The target is a DUF4333 domain-containing protein from Actinomycetota.

Target sequence: MTWSLKILATLILLSSCASGSNNLEFKVVEEAIPGVLLPDHPHLLTEVSCPEYVNGDLGTVFCTLQVAGKEISVSVIGPDMTNSFTVNPRIKIVKAIQLAQEVKRRLDDDLGVENKIECAPEIRVAHPGELFECEIIDQNGGLHYLQTKIIDFDGSFEIIG

Starting minibinder: NEDDKEREKDDLKQRFLSWDLRRFSRSLREYLYESFLDYLRRRLGDAAVAELEAAVEAELDAD

This is the structural model for those sequences.
């Protein structure tokens, strides 16, 4: 799960990041971060801010952004040989879709039937105590509800009922 | 063989009981329990279900 938040953006930035420029490069990086970090939901990442200057070495840059009502820090590394950037959040971002897949796996494996699971909100920052509400749709269309609670900064969770 | 079936029965029981069902609403608890019993019946037959039903209900009533 942790490496699943490291989205290697194939061919992203191939048009504009060919040169080692200065302040304009960081503006381009700021605009690219949402699509690299959350390609399925880039609009959930706002107020991206990167420093204008670094120690002249672009090895790692620390930027901030707003997500799920919280400010988080991300490290940005690159570009690599393909002009792609790696964006790593300092705290994990938990996606409801991936959490629902794990809840479904646990239920289906233990109950021997298939359930459809949908959880909300779409994302949380992995702070212990953050909750997801999940709807279980059984094979007859019956609805059941449970909650999950994040228990660590790696995004581990428990099902709490 | 019989040893494998007994091991599978014990494994299924332990996996189900690892769910802390006492924290769940009654409706969700009943759904999970009935689904587990149906699964067990499909895997191991009615006799195995009857044997486990009392044990699982005793665990759910414990405390």
């Amino acid at each position: 799960m942790t490496w699943s938040l490291k989205i290697l953006a194939t061919l992203i930035l191939l048009s504009s990041c060919a040169s080692g420029s200065n302040n304009l490069e960081f503006k381009v990086v700021e605009e690219a971060i949402p699509g690299v970090l959350l390609p399925d939901h880039p609009h959930l990442l706002t107020e991206v801010s990167c420093p204008e200057y670094v120690n002249g070495d672009l090895g790692t840059v620390f930027c901030t952004l707003q997500v799920a009502g919280k400010e988080i820090s991300v490290s940005v590394i690159g570009p690599d040989m393909t002009n792609s950037f790696t964006v790593n959040p300092r705290i994990k971002i938990v996606k409801a879709i991936q959490l629902a897949q794990e809840v479904k796996r646990r239920l289906d494996d233990d109950l021997g039937v298939e359930n459809k699971i949908e959880c909300a909100p779409e994302i949380r920052v992995a702070h212990p105590g953050e909750l997801f509400e999940c709807e279980i749709i059984d094979q007859n269309g019956g609805l059941h509800y449970l909650q999950t609670k994040i228990i660590d900064f790696d995004g581990s969770f428990e099902i709490i009922g | 063989n019989e040893d494998d079936k007994e091991r599978e029965k014990d494994d299924l029981k332990q996996r189900f009981l690892s769910w802390d069902l006492r924290r769940f609403s009654r409706s969700l608890r009943e759904y999970l329990y009935e689904s587990f019993l149906d699964y067990l019946r499909r895997r191991l037959g009615d006799a195995a279900v009857a044997e486990l039903e009392a044990a699982v209900e005793a665990e759910l009533d414990a405390d």

Nothing here is measured: every structure and every effect on binding is a model's prediction.

## Trial 1

Q: Is any binding penalty predicted from the binder swaps F24Y/L32K/Y39F?

A: Yes, a large one, with no reliable pose. In the starting design, our reference, binder Phe24 rests on target Ile159, Ile160 and Gly161, while binder Leu32 and Tyr39 meet target Leu111. A charged lysine beside that leucine is a plausible culprit, though either ring swap could contribute.

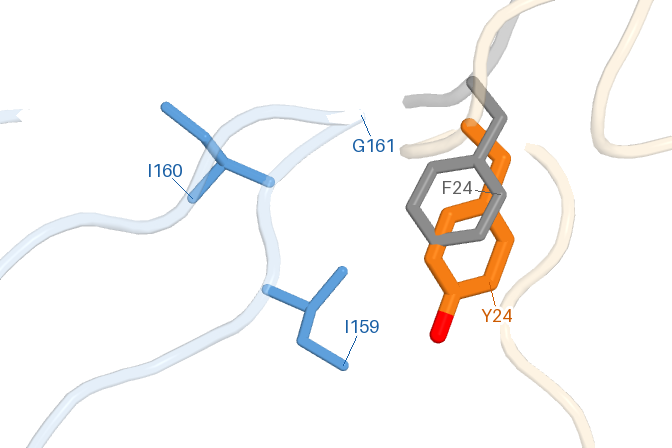
F24Y beside target Ile159, Ile160 and Gly161, with the old side chain gray, the new one orange and target residues blue. Each close-up shows one of several predicted models, with close polar atoms joined by dashes; the text counts only contacts that most of the models share.

## Trial 2

Q: Is the binder predicted to bind worse than the reference after W19E/L32A/S35T?

A: Yes, worse, and its placement is uncertain. Binder Trp19 covers target Arg106, Leu107 and Ile159 and hydrogen-bonds to Asp110. Glutamate probably sacrifices that packing and repels the aspartate. The other swaps alter two binder contacts with target Leu111.

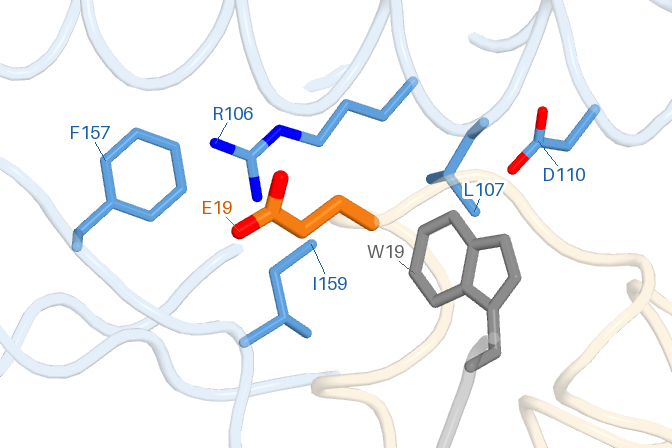
W19E overlaid on the earlier pose, near target Arg106, Leu107, Asp110 and Ile159.

## Trial 3

Q: Does R23H/S35P/R42M affect how the binder is modelled to bind?

A: It seems to: binding weakens sharply, leaving no dependable pose. The swaps remove binder Arg23, which forms a salt bridge with target Glu158, and binder Arg42, which hydrogen-bonds to the target's Gly112 backbone. Proline may also distort the binder's second helix where it meets target Leu111.

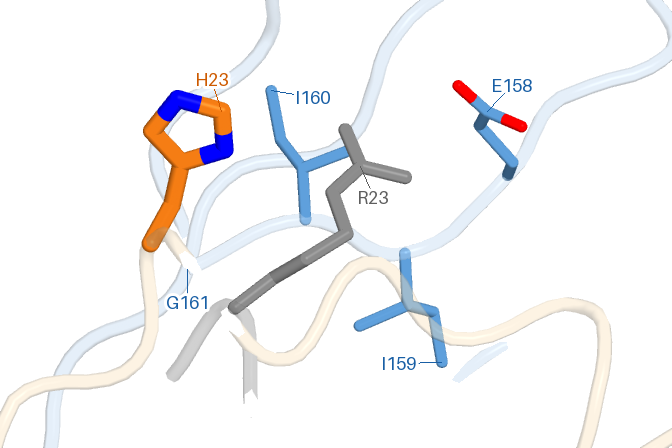
R23H near target Glu158, Ile159 and Ile160.

## Trial 4

Q: Should W19Y/L28A/Y39M be considered a predicted gain-of-binding variant?

A: Yes, it gains binding and becomes the reference. Binder Tyr19 loses contact with target Arg106 but keeps the hydrogen bond to Asp110, and binder Met39 still lies against target Leu111 and Gly112. Binder Ala28 gives up target Leu146 and only grazes His144 and Tyr145.

Neighbouring contacts shift. Binder Phe24 trades target Ile160 for Leu146, binder Ser27 hydrogen-bonds to target His144, and binder Tyr31 reaches target Ile136, although binder Arg23 loses its salt bridge. The small alanine may let the helix settle against the target's strands, but no swap is tested alone.

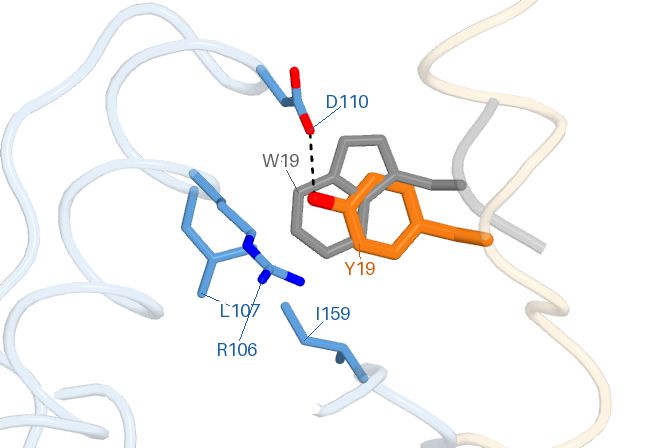
W19Y near target Arg106, Leu107, Asp110 and Ile159.

## Trial 5

Q: Which tag fits the prediction for L32I/S35E: better, worse or tie?

A: Much worse, with no convincing pose. Both binder positions lie near target Leu111. Isoleucine keeps the hydrophobic character but branches closer to the backbone, while glutamate brings bulk and charge to a nonpolar patch. Either could spoil the fit.

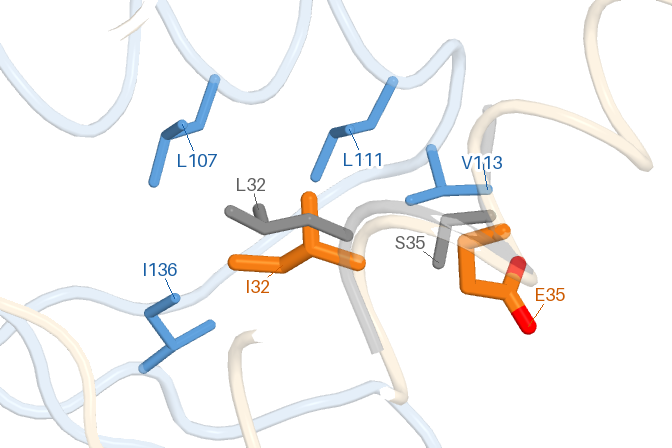
L32I/S35E overlaid on the earlier pose, near target Leu107, Leu111, Val113 and Ile136.

## Trial 6

Q: Would A28L/V56F be expected to outcompete the reference for the target?

A: No, plausibly it would lose. Binder Leu28 regains target Leu146, but the contacts that binder Phe24, Ser27 and Tyr31 gained in trial 4 disappear. Binder position 56 has no lasting target contact either way, so the reversal suggests that a small residue at 28 makes room for its neighbours.

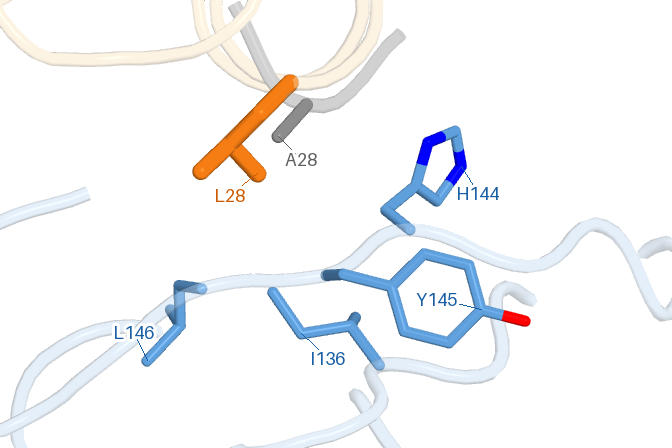
A28L near target Ile136, His144, Tyr145 and Leu146.

## Trial 7

Q: Does the model see any binding penalty from F24N/S27D/S35L?

A: Yes, a heavy one, and the pose becomes unreliable. Asparagine probably cannot replace binder Phe24 against hydrophobic target Leu146 and Ile159. Aspartate changes the binder's hydrogen-bonding partner for target His144, and binder Leu35 may crowd the area around target Leu111.

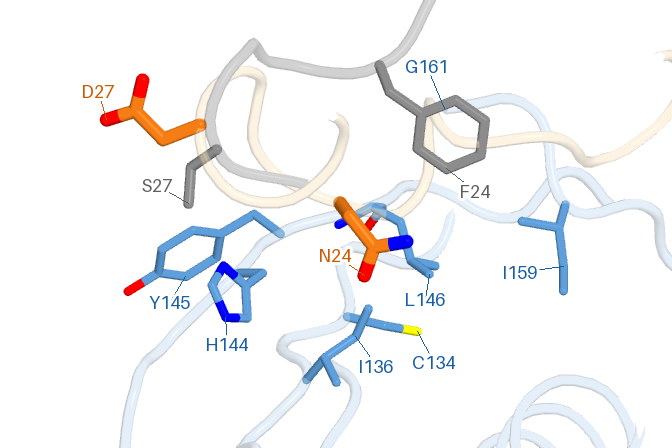
F24N/S27D overlaid on the earlier pose, near target His144, Leu146, Ile159 and Gly161.

## Trial 8

Q: Is the binder expected to be worse than the reference after Y31H/E34T?

A: No, it is predicted to bind better, and both swaps carry forward. Binder His31 keeps the hydrogen bond to target Asn115 and the packing on Asp138 and His144, but loses Ile136. Binder position 34 makes no stable contact before or after. The contacts do not explain the gain.

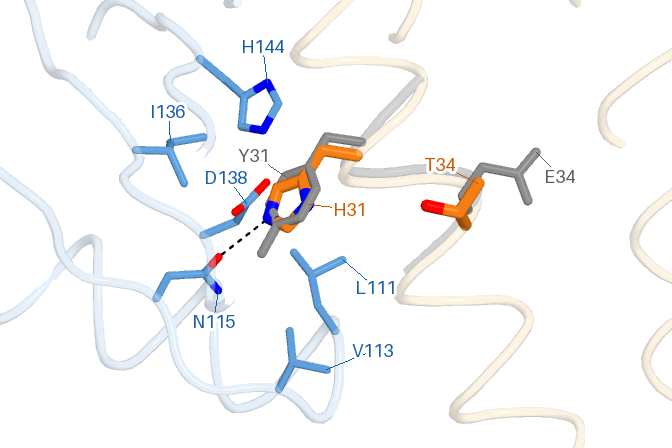
Y31H/E34T near target Asn115, Ile136, Asp138 and His144.

## Trial 9

Q: Does A28W/F36W affect predicted binding?

A: It seems to: binding weakens greatly. Binder Trp28 reaches target Ile136 and His144, and binder Trp36 engages target Leu111 through packing and a backbone hydrogen bond. Yet binder Phe24 loses target Leu146, and binder Ser27 and His31 lose their hydrogen bonds to target His144 and Asn115. As in trial 6, bulk at 28 appears to displace useful neighbours.

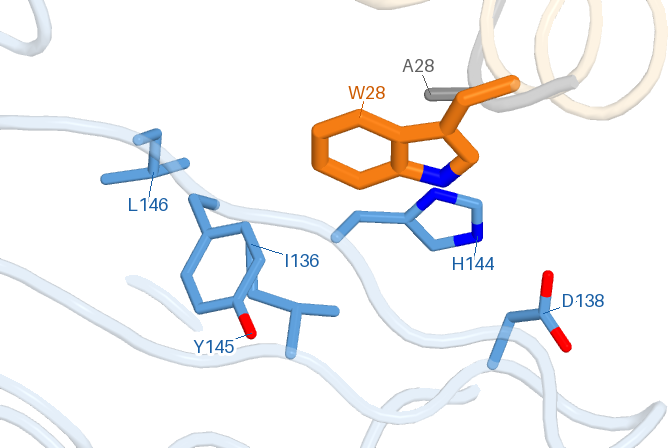
A28W near target Ile136, His144 and Leu146, with the old binder overlaid on the new pose.

## Trial 10

Q: Does Y19F/H31L count as a gain-of-binding variant in the model?

A: No, it loses a great deal of binding and has no trustworthy pose. Phenylalanine lacks the hydroxyl with which binder Tyr19 can hydrogen-bond to target Asp110. Leucine lacks the flat ring that binder His31 lays against target Asp138 and His144. Either loss may matter.

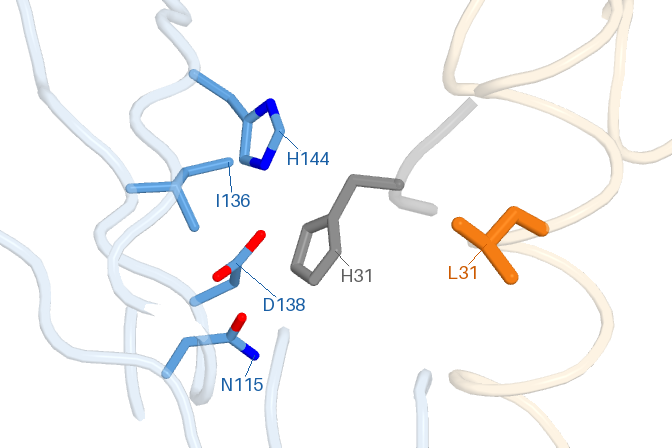
H31L overlaid on the earlier pose, near target Asn115, Ile136, Asp138 and His144.

## Trial 11

Q: Is H31F/V49A/V56L predicted to be better, worse or a tie?

A: Better, so it becomes the reference. Binder Phe31 forgoes the hydrogen bond to target Asn115 and instead packs against Asn115, Ile136, Asp138 and His144. Ring packing may matter more here than that bond. Binder positions 49 and 56 make no lasting target contact, but could contribute through the binder's fold.

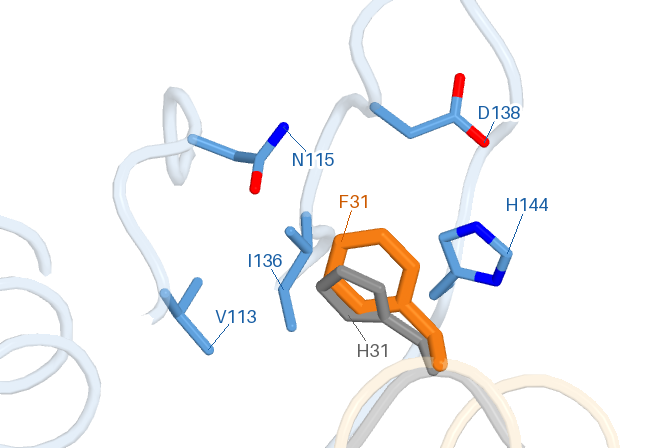
H31F near target Asn115, Ile136, Asp138 and His144.

## Trial 12

Q: Would R23T/L32E/S35E outcompete the reference in the model?

A: No, plausibly it would lose badly, and no clear pose emerges. Two glutamates near target Leu111 probably suit its nonpolar surface poorly. Threonine may also be too short to replace binder Arg23, which now hydrogen-bonds to the target's Ile159 backbone and leans on Ile160.

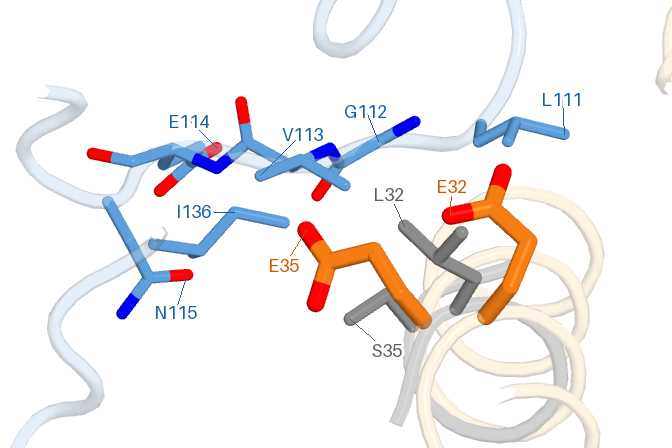
L32E/S35E overlaid on the earlier pose, near target Leu111, Gly112, Val113 and Ile136.

## Trial 13

Q: Is any binding penalty expected from R15W/Y19K/F24G?

A: Yes, a severe one, without a credible pose. Tryptophan cannot reproduce binder Arg15's salt bridge with target Asp110. Lysine might pair with that aspartate, but lacks binder Tyr19's ring against target Leu107 and Leu111. Glycine removes the binder side chain covering target Leu146 and Ile159. The blame cannot be divided.

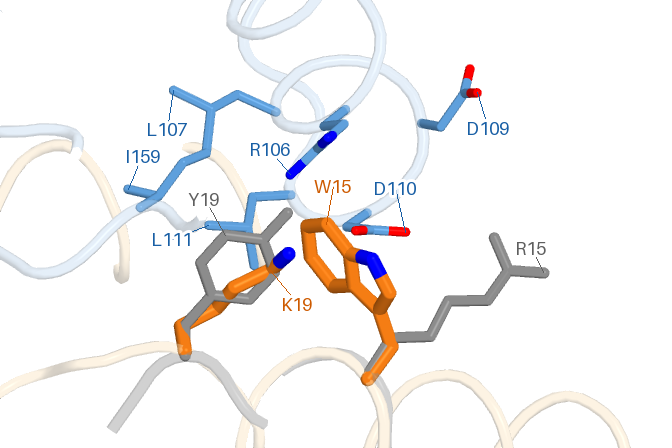
R15W/Y19K overlaid on the earlier pose, near target Leu107, Asp110 and Leu111.

## Trial 14

Q: Does F16L/S27T make a worse predicted binder than the reference?

A: Yes, far worse, with its placement in doubt. Binder Phe16 rests on target Leu111, and leucine may not fill the same space. Threonine keeps a hydroxyl like binder Ser27's, but its extra methyl could hinder the bond to target His144. Even conservative swaps can be costly together.

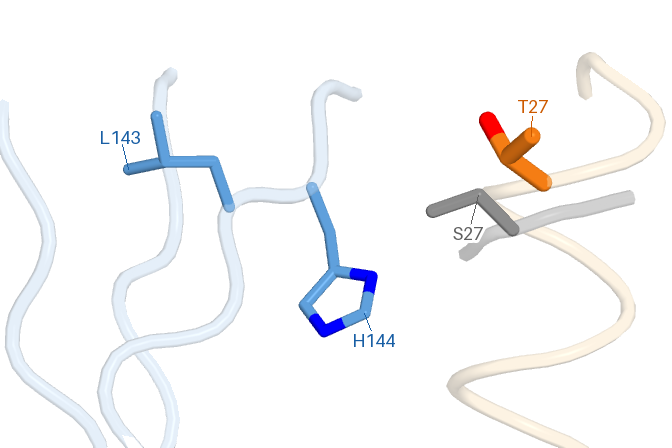
S27T near target Leu143 and His144.

## Trial 15

Q: Does F31G/F36Q change how well the binder is expected to bind?

A: It seems to: binding drops steeply, and no pose is convincing. Glycine removes the binder's ring beside target Ile136 and His144, and may loosen the helix. Glutamine puts a polar group where binder Phe36 lies against target Leu111.

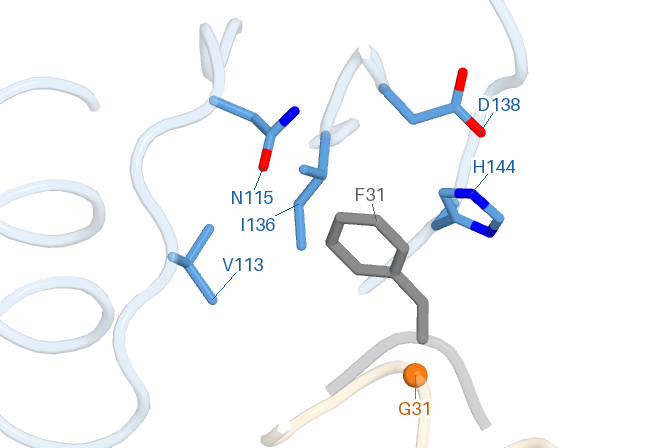
F31G overlaid on the earlier pose, near target Asn115, Ile136, Asp138 and His144.

## Trial 16

Q: Should A28S/F31A/R43M be considered a computed gain of binding?

A: No, it is a large loss, with no reliable placement. Binder Ala28 and Arg43 only brush the target, so losing the Phe31 ring is the likeliest cause. Alanine favors helices yet fails to preserve the pose, suggesting that the ring's packing matters.

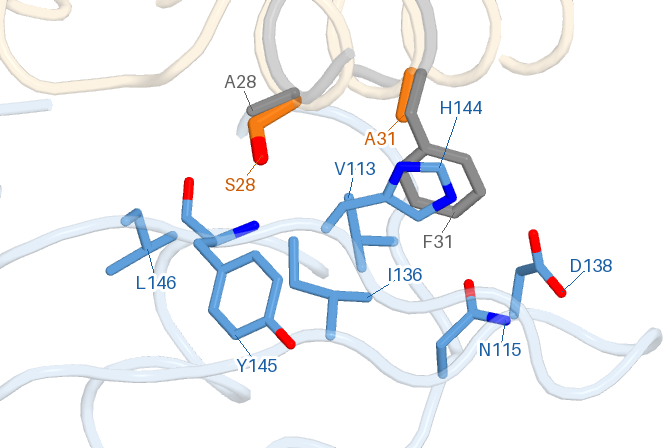
A28S/F31A overlaid on the earlier pose, near target Ile136, Asp138, His144 and Tyr145.

## Trial 17

Q: How does the model tag R23H/F31Y/F36V: better, worse or tie?

A: Much worse, and the pose is uncertain. Earlier references bind in the model with Tyr31, so suspicion falls more on the other swaps. Histidine may not match binder Arg23's reach to the target's Ile159 backbone, and valine offers target Leu111 less surface than binder Phe36 does.

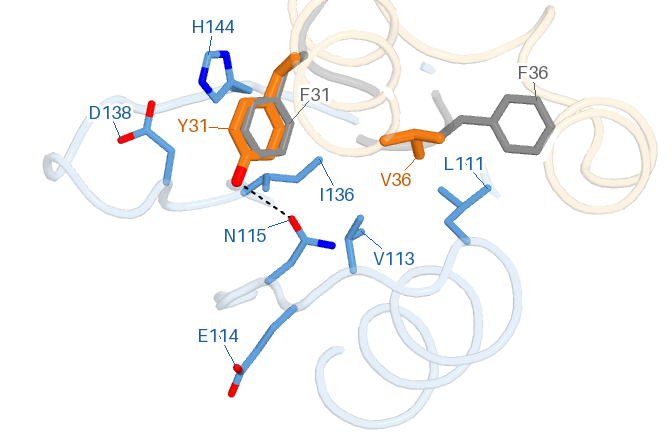
F31Y/F36V near target Leu111, Asn115, Ile136 and His144.

## Trial 18

Q: Is D4E/D10E/F31Y predicted to outcompete the reference?

A: No, plausibly it would lose. Binder Tyr31 restores the hydrogen bond to target Asn115 while still contacting Ile136, Asp138 and His144. The bond may not repay the cost of taking a hydroxyl out of water. Binder positions 4 and 10 have no lasting target contact, though an indirect effect remains possible.

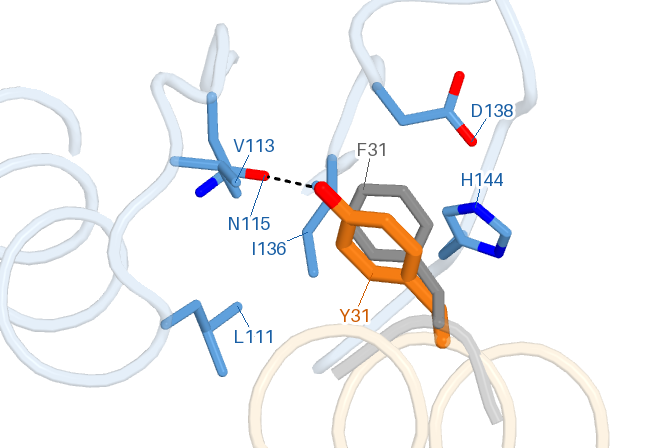
F31Y near target Asn115, Ile136, Asp138 and His144.

## What the predictions favor

The best design comes from trial 11 and differs from the start by W19Y/L28A/Y31F/E34T/Y39M/V49A/V56L. It is predicted to bind far better than the start, with a confidently modelled interface.

Final binder: NEDDKEREKDDLKQRFLSYDLRRFSRSAREFLYTSFLDMLRRRLGDAAAAELEAALEAELDAD

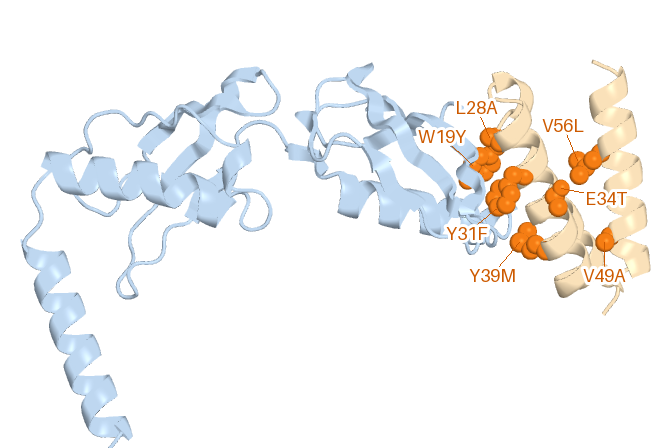
The final complex, with the target pale blue, the binder pale orange and side chains that differ from the start as orange spheres.

Most swaps come in groups, so individual preferences are inferences. Around target Leu111, the predictions favor a hydrophobic cluster of binder Phe16, Leu32, Phe36 and Met39, with a small Ser35 nearby. Target Asp110 suits a positive charge at binder 15 and a hydrogen-bond-donating ring at 19, such as tyrosine.

Along the target's strands, they favor binder Phe24 against target Leu146 and Ile159, binder Arg23 reaching the target's Ile159 backbone, and binder Ser27 bonding to target His144. Binder 28 does best as a small alanine, and 31 as an aromatic ring, preferably phenylalanine, beside target Ile136 and His144.

They disfavor charge at binder 32 or 35, bulk at 28, and losing the rings at 16, 19, 24, 31 or 36.